# Designing a minibinder against ManO

A phenylalanine on a short helix near the C-terminus marks this site on ManO, a regulator of the mannose operon from Bacilli. Leucines, prolines and a second phenylalanine lie around it. All structures and binding effects here were predicted by computer, and none was measured.

ManO sequence (possibly a single domain): MRTILATNNSEIFYETKGTAYLGVVENGKIILGDAGFEFEYKNPRRGQNIFFTWSSIKSAEVDVSISGKLGQQFSLILDTQAKVRFSSKDSGSILKKVAEYVGKENIVRAPSLLDPFRRAFKK

Starting 92-residue binder: SSPEERRDFLRALRDLIADFRRLYRARRGEIEAHGIDEEEAEAFAARLSRDLRALSPEDQVFLAKMMKKMAKRSVEEKLPFFLDLYNYLASQ

Computed backbone of the complex, before any changes:
Amino acid sequence: MRTILATNNSEIFYETKGTAYLGVVENGKIILGDAGFEFEYKNPRRGQNIFFTWSSIKSAEVDVSISGKLGQQFSLILDTQAKVRFSSKDSGSILKKVAEYVGKENIVRAPSLLDPFRRAFKK
Amino acid sequence: SSPEERRDFLRALRDLIADFRRLYRARRGEIEAHGIDEEEAEAFAARLSRDLRALSPEDQVFLAKMMKKMAKRSVEEKLPFFLDLYNYLASQ
């Protein structure tokens, strides 16, 4: 029996299908629990779970279309300033839970190439 | 998006890039004062074209409208707009 633990959360509050962008596209599961934000690879041979404690996450950025529609992609901004990108069709539910830990004021619209256009036309 | 919308976007983008190049020639001193020499201006134009082509079809449809409106603006309105675009891309 191996003693290597696959999870860092002792209680899971929310989980859903998701994708991580780690140099290559990795499909798997996003797990939100008592201790943090966790990504589990669909194929466990690709790697051990990626885990960020809630305290290590300073903010999140979500992609928003020019019409204001919430996108599926978002990034976690860590205390190290590192940015890790994910996507999920349930991005809204994920970010709502993340906001409970990092503060809703720290969930912001990602900077976009569209921003100069919005500023020029007040949209 | 339809093929017509795609062609419309590409035309508007071509015209936007041409507008920037005309603006650079007309206001070279002002643009260079912001640290944008001719080589950097060409690199910016190429990157702007590439990045706008990579946007979703939905965003491209909306953007084509905005690019057409920007084409009708004065040189004085276009200059700060292109500097804003440049600053965004430089920060990425």

Each round made replacements in the template, the best design so far, and was compared with it. Target residues are introduced by "ManO"; all others are the binder's.

## 1. M66Y + K69F + Y88L

On helix 3, M66 touched ManO I66, F117 and F121, and K69 touched ManO F121. Y88, on helix 4, covered ManO P111, S112 and L113, hydrogen-bonding to the last one's backbone.

The variant ranked level, so the template stayed. Y66 and F69 both met ManO F121, while L88 lay on ManO L113 and P116 without the hydrogen bond, suggesting that bond was dispensable.

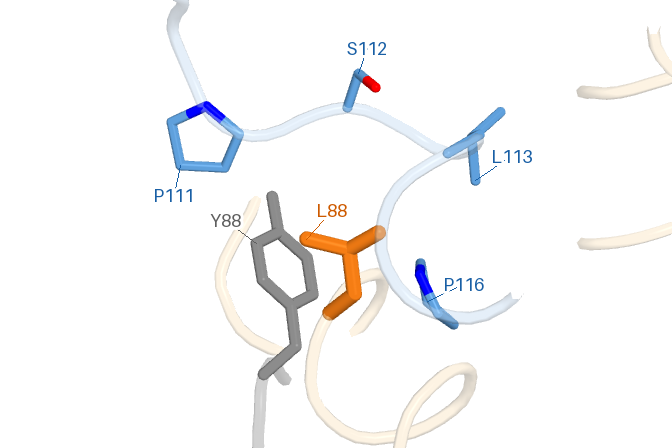
Y88L beside ManO P111, S112, L113 and P116, with the old side chain gray, the new one orange and the target blue. Only one of the repeated predictions is pictured each time, with dashes for its possible hydrogen bonds; the text counts only contacts that most of the models share.

## 2. F62L + F81Y + L89F

F62 on helix 3 rested against ManO I66. On helix 4, F81 covered ManO P116, F117 and A120, and L89 met ManO L113.

This design ranked far lower, with no reliable binding pose. A hydroxyl at 81 may fit poorly among nonpolar neighbours, though either size change could also be responsible.

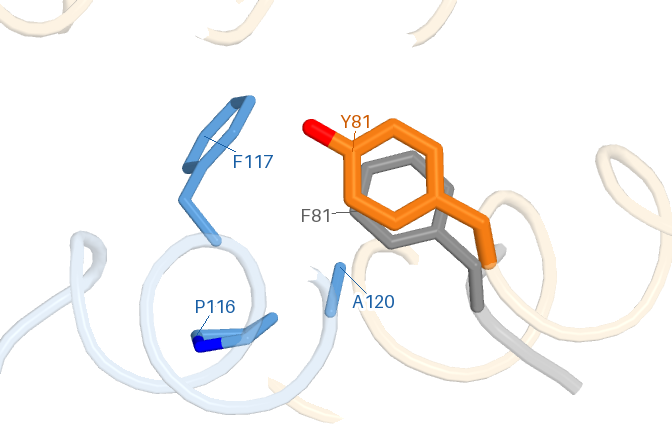
F81Y with ManO P116, F117 and A120.

## 3. D51I + D59N + M66I

D51 on helix 2 grazed ManO L113, D59 on helix 3 hydrogen-bonded to the ManO I66 backbone, and M66 spanned ManO I66, F117 and F121.

The ranking fell sharply, and the complex could not be modelled with confidence. Short, branched isoleucine may lack methionine's reach.

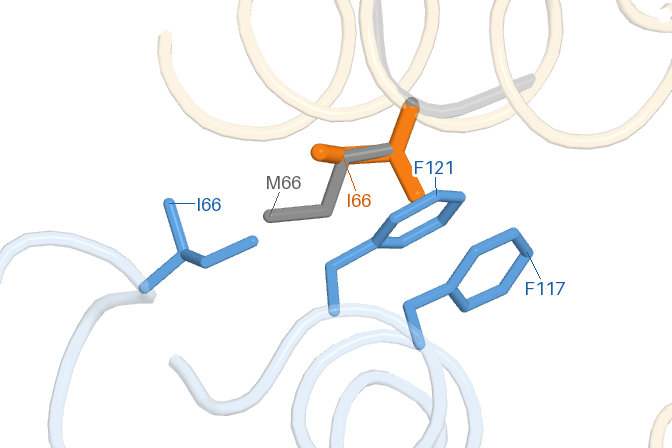
M66I, laid onto the template's pose, with ManO I66, F117 and F121.

## 4. L55F + L63F + D84F

Loop residue L55 brushed ManO L114, and L63 on helix 3 contacted ManO L114 and F117. D84 on helix 4 touched ManO P116 and formed a salt bridge with ManO R119.

The result ranked lower. F55 gained packing on ManO L113 and L114, but F63 lost ManO L114 and F84 could not pair with the arginine. Those losses probably outweighed the gain.

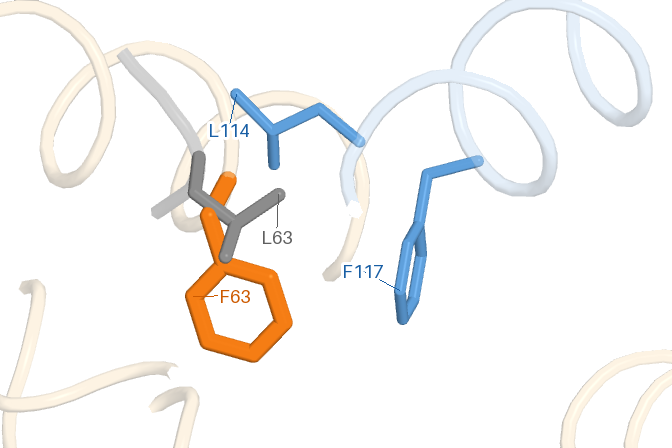
L63F next to ManO L114 and F117.

## 5. L63M + D84E + Y88E

L63 sat on ManO L114 and F117, D84 paired with ManO R119, and Y88 lay along ManO P111 to L113.

A much lower ranking followed, without a dependable pose. Glutamate at 88 is a plausible cause, since it puts a charge where a ring covered largely nonpolar surface.

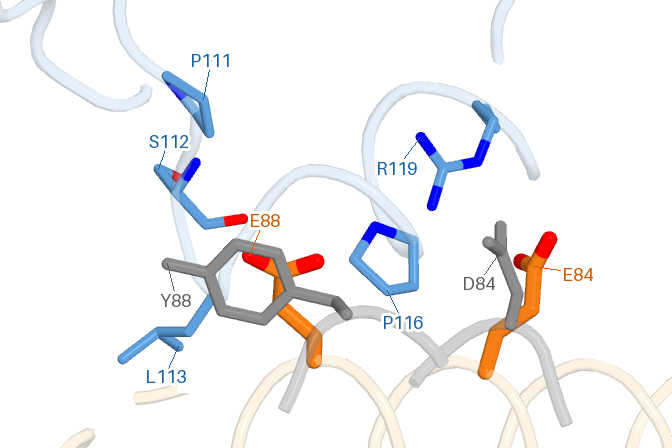
Y88E and D84E near ManO P111, S112, L113, P116 and R119.

## 6. L52A + L63Y + Y88I

L52 on helix 2 touched ManO L113 and F117, L63 met ManO L114 and F117, and Y88 bonded to the ManO L113 backbone.

The ranking hardly moved, and the template was kept. A52 lost most of its contact, while I88 lay on ManO P111 and P116. Y63 retained leucine's partners and hydrogen-bonded to the ManO L113 backbone, perhaps compensating.

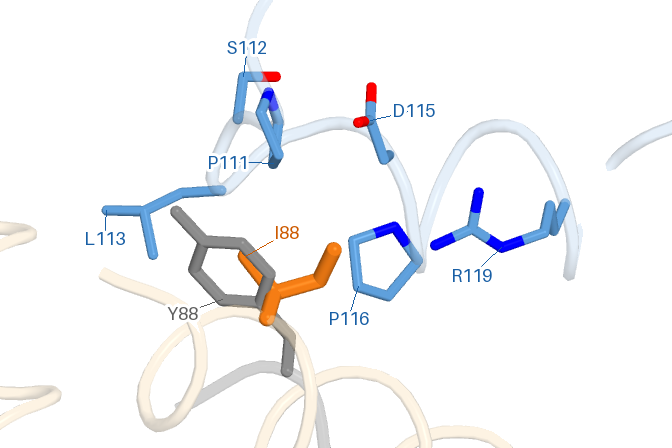
Y88I among ManO P111, S112, L113 and P116.

## 7. L52I + D59N + L89N

L52 and L89 both touched ManO L113, with L52 also reaching ManO F117. D59 bonded to the ManO I66 backbone.

This variant ranked about the same and was not adopted. I52 kept only ManO L113, N59 touched ManO I66 without the bond, and N89 made no lasting contact. The lost interactions appear peripheral.

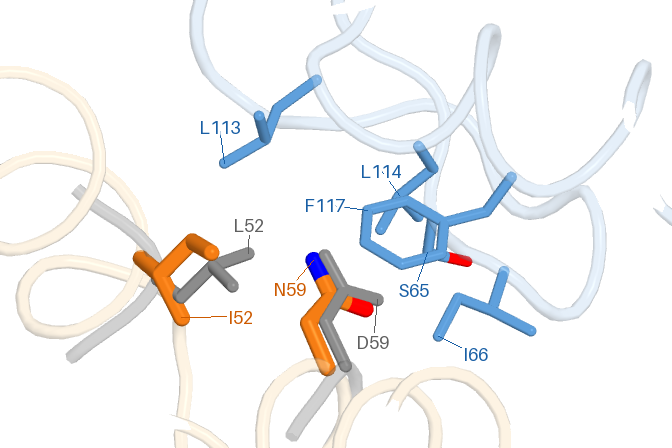
D59N and L52I with ManO S65, I66, L113, L114 and F117.

## 8. L63Q + K69V + M70H

L63 packed against ManO L114 and F117, while K69 and its helix 3 neighbour M70 leaned on ManO F121.

The design ranked far lower and had no trustworthy pose. Glutamine and histidine probably brought too much polarity to the two phenylalanines.

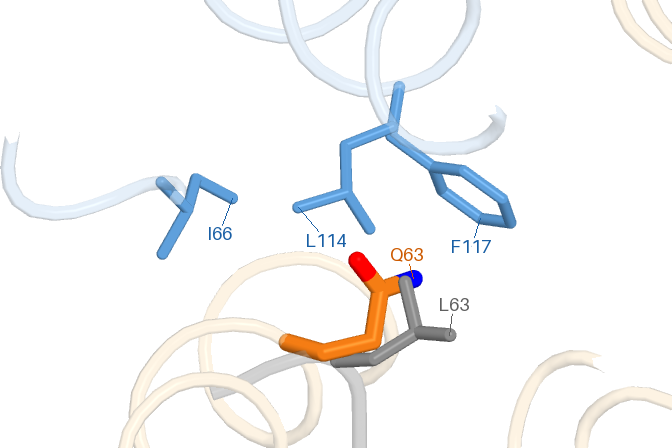
L63Q facing ManO I66, L114 and F117.

## 9. K69D + R73I + Y88W

K69 and loop residue R73 touched ManO F121, and R73 also hydrogen-bonded to the ManO A120 backbone. Y88 covered ManO P111 to L113.

Together these ranked lower. D69 still met ManO F121, but I73 only skimmed it, and W88 traded ManO P111 and its hydrogen bond for ManO P116. Looser packing at 73 may have contributed.

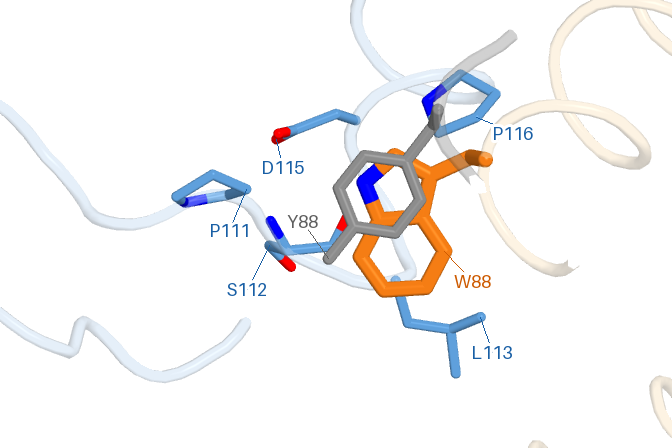
Y88W alongside ManO P111, S112, L113 and P116.

## 10. L16M + E58Y + M67V

L16 on helix 1 grazed ManO F117. On helix 3, E58 brushed ManO S67 and M67 contacted ManO F117.

The variant came out lower. M16 and V67 both reached ManO F117, and Y58 remained marginal. The cost may lie elsewhere, as D59 lost its backbone bond and L63 lost ManO L114.

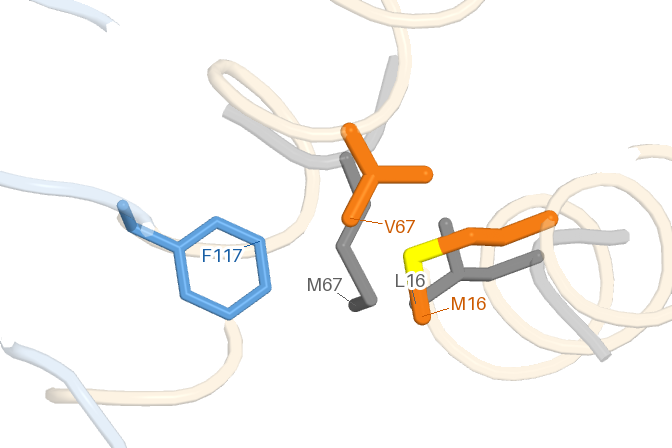
M67V and L16M around ManO F117.

## 11. F62M + F81L + D84E

F62 touched ManO I66, F81 covered ManO P116, F117 and A120, and D84 paired with ManO R119.

This combination ranked below the template. E84 preserved the salt bridge and M62 added ManO S67, but L81 fell short of ManO A120. Losing two rings plausibly thinned the hydrophobic packing.

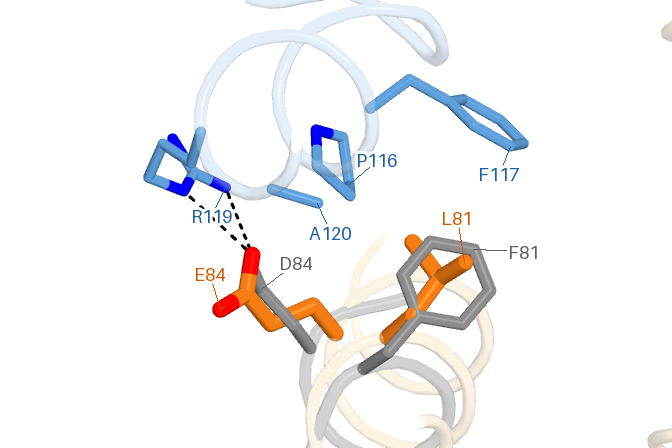
F81L and D84E with ManO P116, F117, R119 and A120.

## 12. K69A + R73K + D84T

K69 and R73 flanked ManO F121, R73 bonded to the ManO A120 backbone, and D84 engaged ManO R119.

The ranking dropped steeply, and no convincing pose emerged. Threonine cannot form the salt bridge and alanine offers little surface, so both may have weakened this edge.

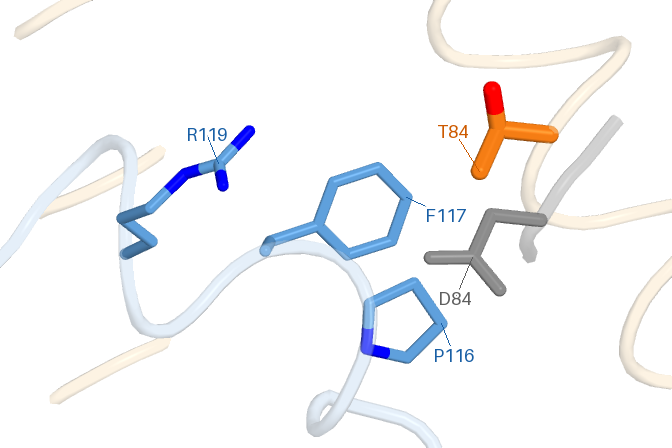
D84T near ManO P116, F117 and R119.

## 13. E58Q + L63V + D84I

E58 lightly touched ManO S67, L63 met ManO L114 and F117, and D84 contacted ManO P116 and R119.

The design ranked lower. Q58 had no stable partner, V63 lost ManO L114, and I84 merely grazed ManO P116. As in round 4, reduced contact at 63 and a missing salt bridge are likely causes.

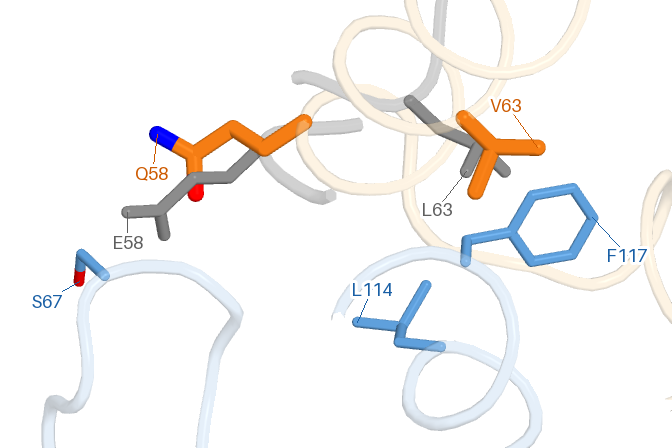
L63V and E58Q with ManO S67, L114 and F117.

## 14. Y24F + A26E + Y88F

Y24 and A26, on helix 1, had no steady contact with the target. Y88 lay across ManO P111 to L113 with its backbone hydrogen bond.

This variant ranked higher and became the template. F88 kept the packing without the bond, while F24 and E26 stayed off the interface. The ring seems to matter more than the hydroxyl, but the contacts do not explain the gain, which could come from helix 1.

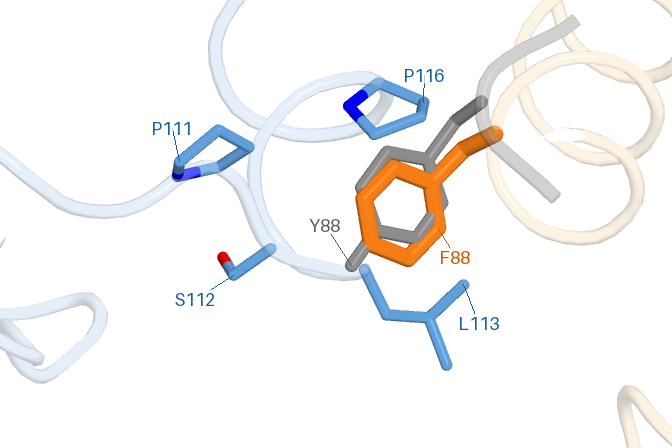
Y88F against ManO P111, S112, L113 and P116.

## 15. D51L + E58W + D84V

In the new template, D51 grazed ManO L113, E58 hydrogen-bonded to ManO S67, and D84 still paired with ManO R119.

The result ranked much lower, with its pose uncertain. Three acids became hydrophobic, presumably sacrificing both polar links.

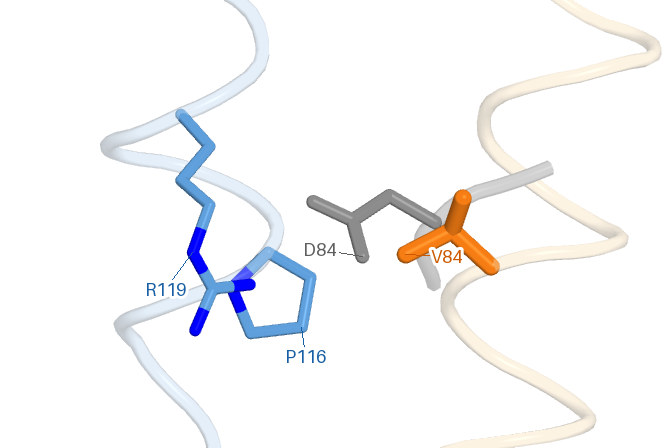
D84V beside ManO P116 and R119.

## 16. D51Y + M70R + F81L

D51 skimmed ManO L113, M70 rested on ManO F121, and F81 covered ManO P116, F117 and A120.

The ranking went down. Yet Y51 packed against ManO L113, R70 added a bond to the ManO F121 backbone, and L81 kept phenylalanine's partners. K69 did lose ManO F121, but the contacts offer no clear explanation.

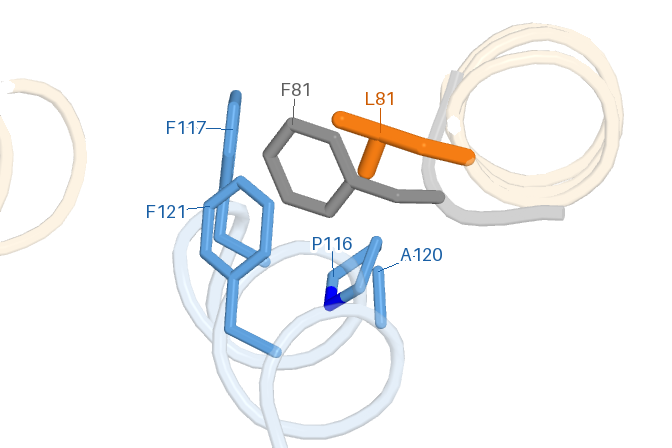
F81L with ManO P116, F117, A120 and F121.

## 17. L63V + L85E + F88L

L63 now touched ManO I66, L114 and F117. L85 on helix 4 met ManO P116, and F88 covered ManO P111 to L113.

This design ranked far below the template. V63 kept only ManO F117, L88 exchanged ManO S112 for P116, and E85 set a charge against that proline. Since leucine at 88 was tolerated in round 1, the other two replacements are likelier causes.

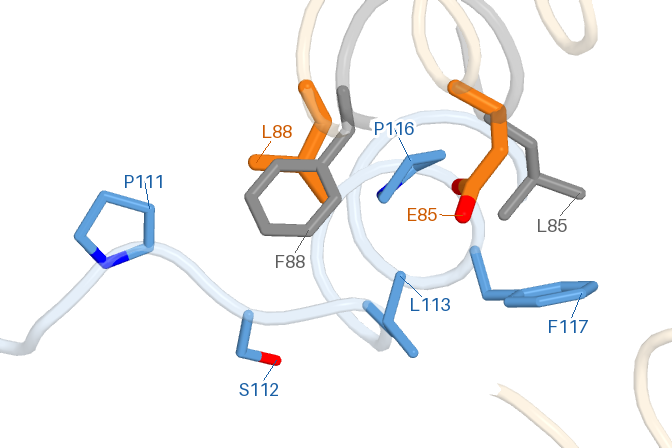
F88L and L85E near ManO P111, S112, L113, P116 and F117.

## 18. M66D + F81Y + L89M

M66 spanned ManO I66, F117 and F121, F81 lay on ManO P116, F117 and A120, and L89 touched ManO L113.

The variant ranked far lower and yielded no reliable pose. Burying aspartate among hydrophobic side chains is probably costly, and tyrosine at 81 also accompanied the drop in round 2.

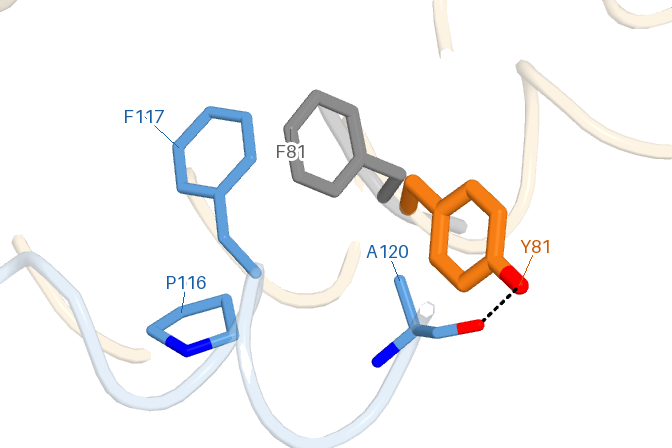
F81Y facing ManO P116, F117 and A120.

## 19. R22K + L55Y + F62W

R22 on helix 1 had no steady target contact, L55 brushed ManO L114, and F62 touched ManO I66.

This design ranked far higher and became the template. Y55 covered ManO S112 to L114 and hydrogen-bonded to the ManO L113 backbone. W62 extended from ManO I66 to L114, F117 and R118, while K22 stayed clear. The larger rings probably filled unused space, although their contributions were not separated.

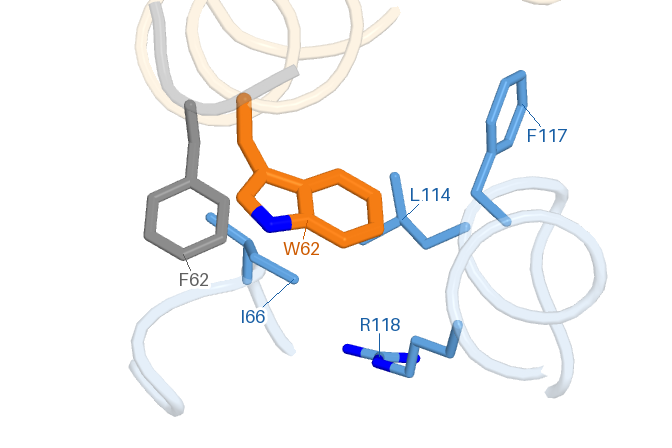
F62W among ManO I66, L114, F117 and R118.

## What the predictions favor

The best design carried R22K + Y24F + A26E + L55Y + F62W + Y88F. It ranked far higher than the start, with a confidently predicted interface.

Final sequence: SSPEERRDFLRALRDLIADFRKLFRERRGEIEAHGIDEEEAEAFAARLSRDLRAYSPEDQVWLAKMMKKMAKRSVEEKLPFFLDLYNFLASQ

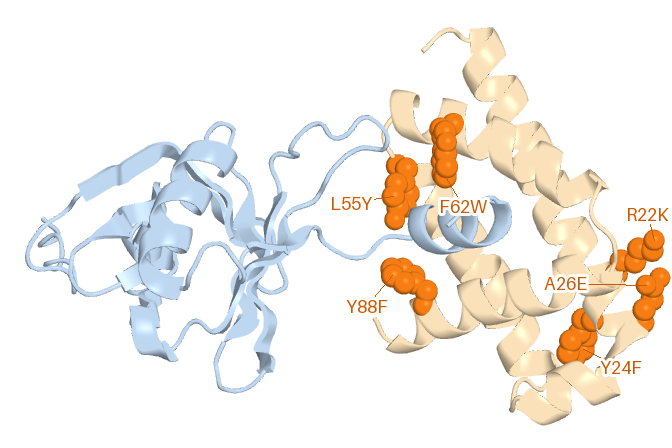
The final complex, with ManO pale blue, the binder pale orange and side chains that differ from the start as orange spheres.

Replacements always came in groups, so single-position preferences are inferences. The predictions favor a hydrophobic cradle for ManO F117, built from W62, L63, M66, M67 and F81, with M66 and M70 covering ManO F121. Position 63 appears to need enough reach for ManO L114, which leucine and tyrosine supplied.

Along ManO P111 to L114, the predictions favor aromatic rings, with tyrosine at 55 and phenylalanine at 88. Beside ManO P116, they favor leucine at 85 and an aspartate at 84 that pairs with ManO R119; every design that replaced D84 ranked lower.

The features to avoid are charges at 66, 85 and 88, glutamine or valine at 63, smaller side chains at 62, and tyrosine or leucine in place of F81.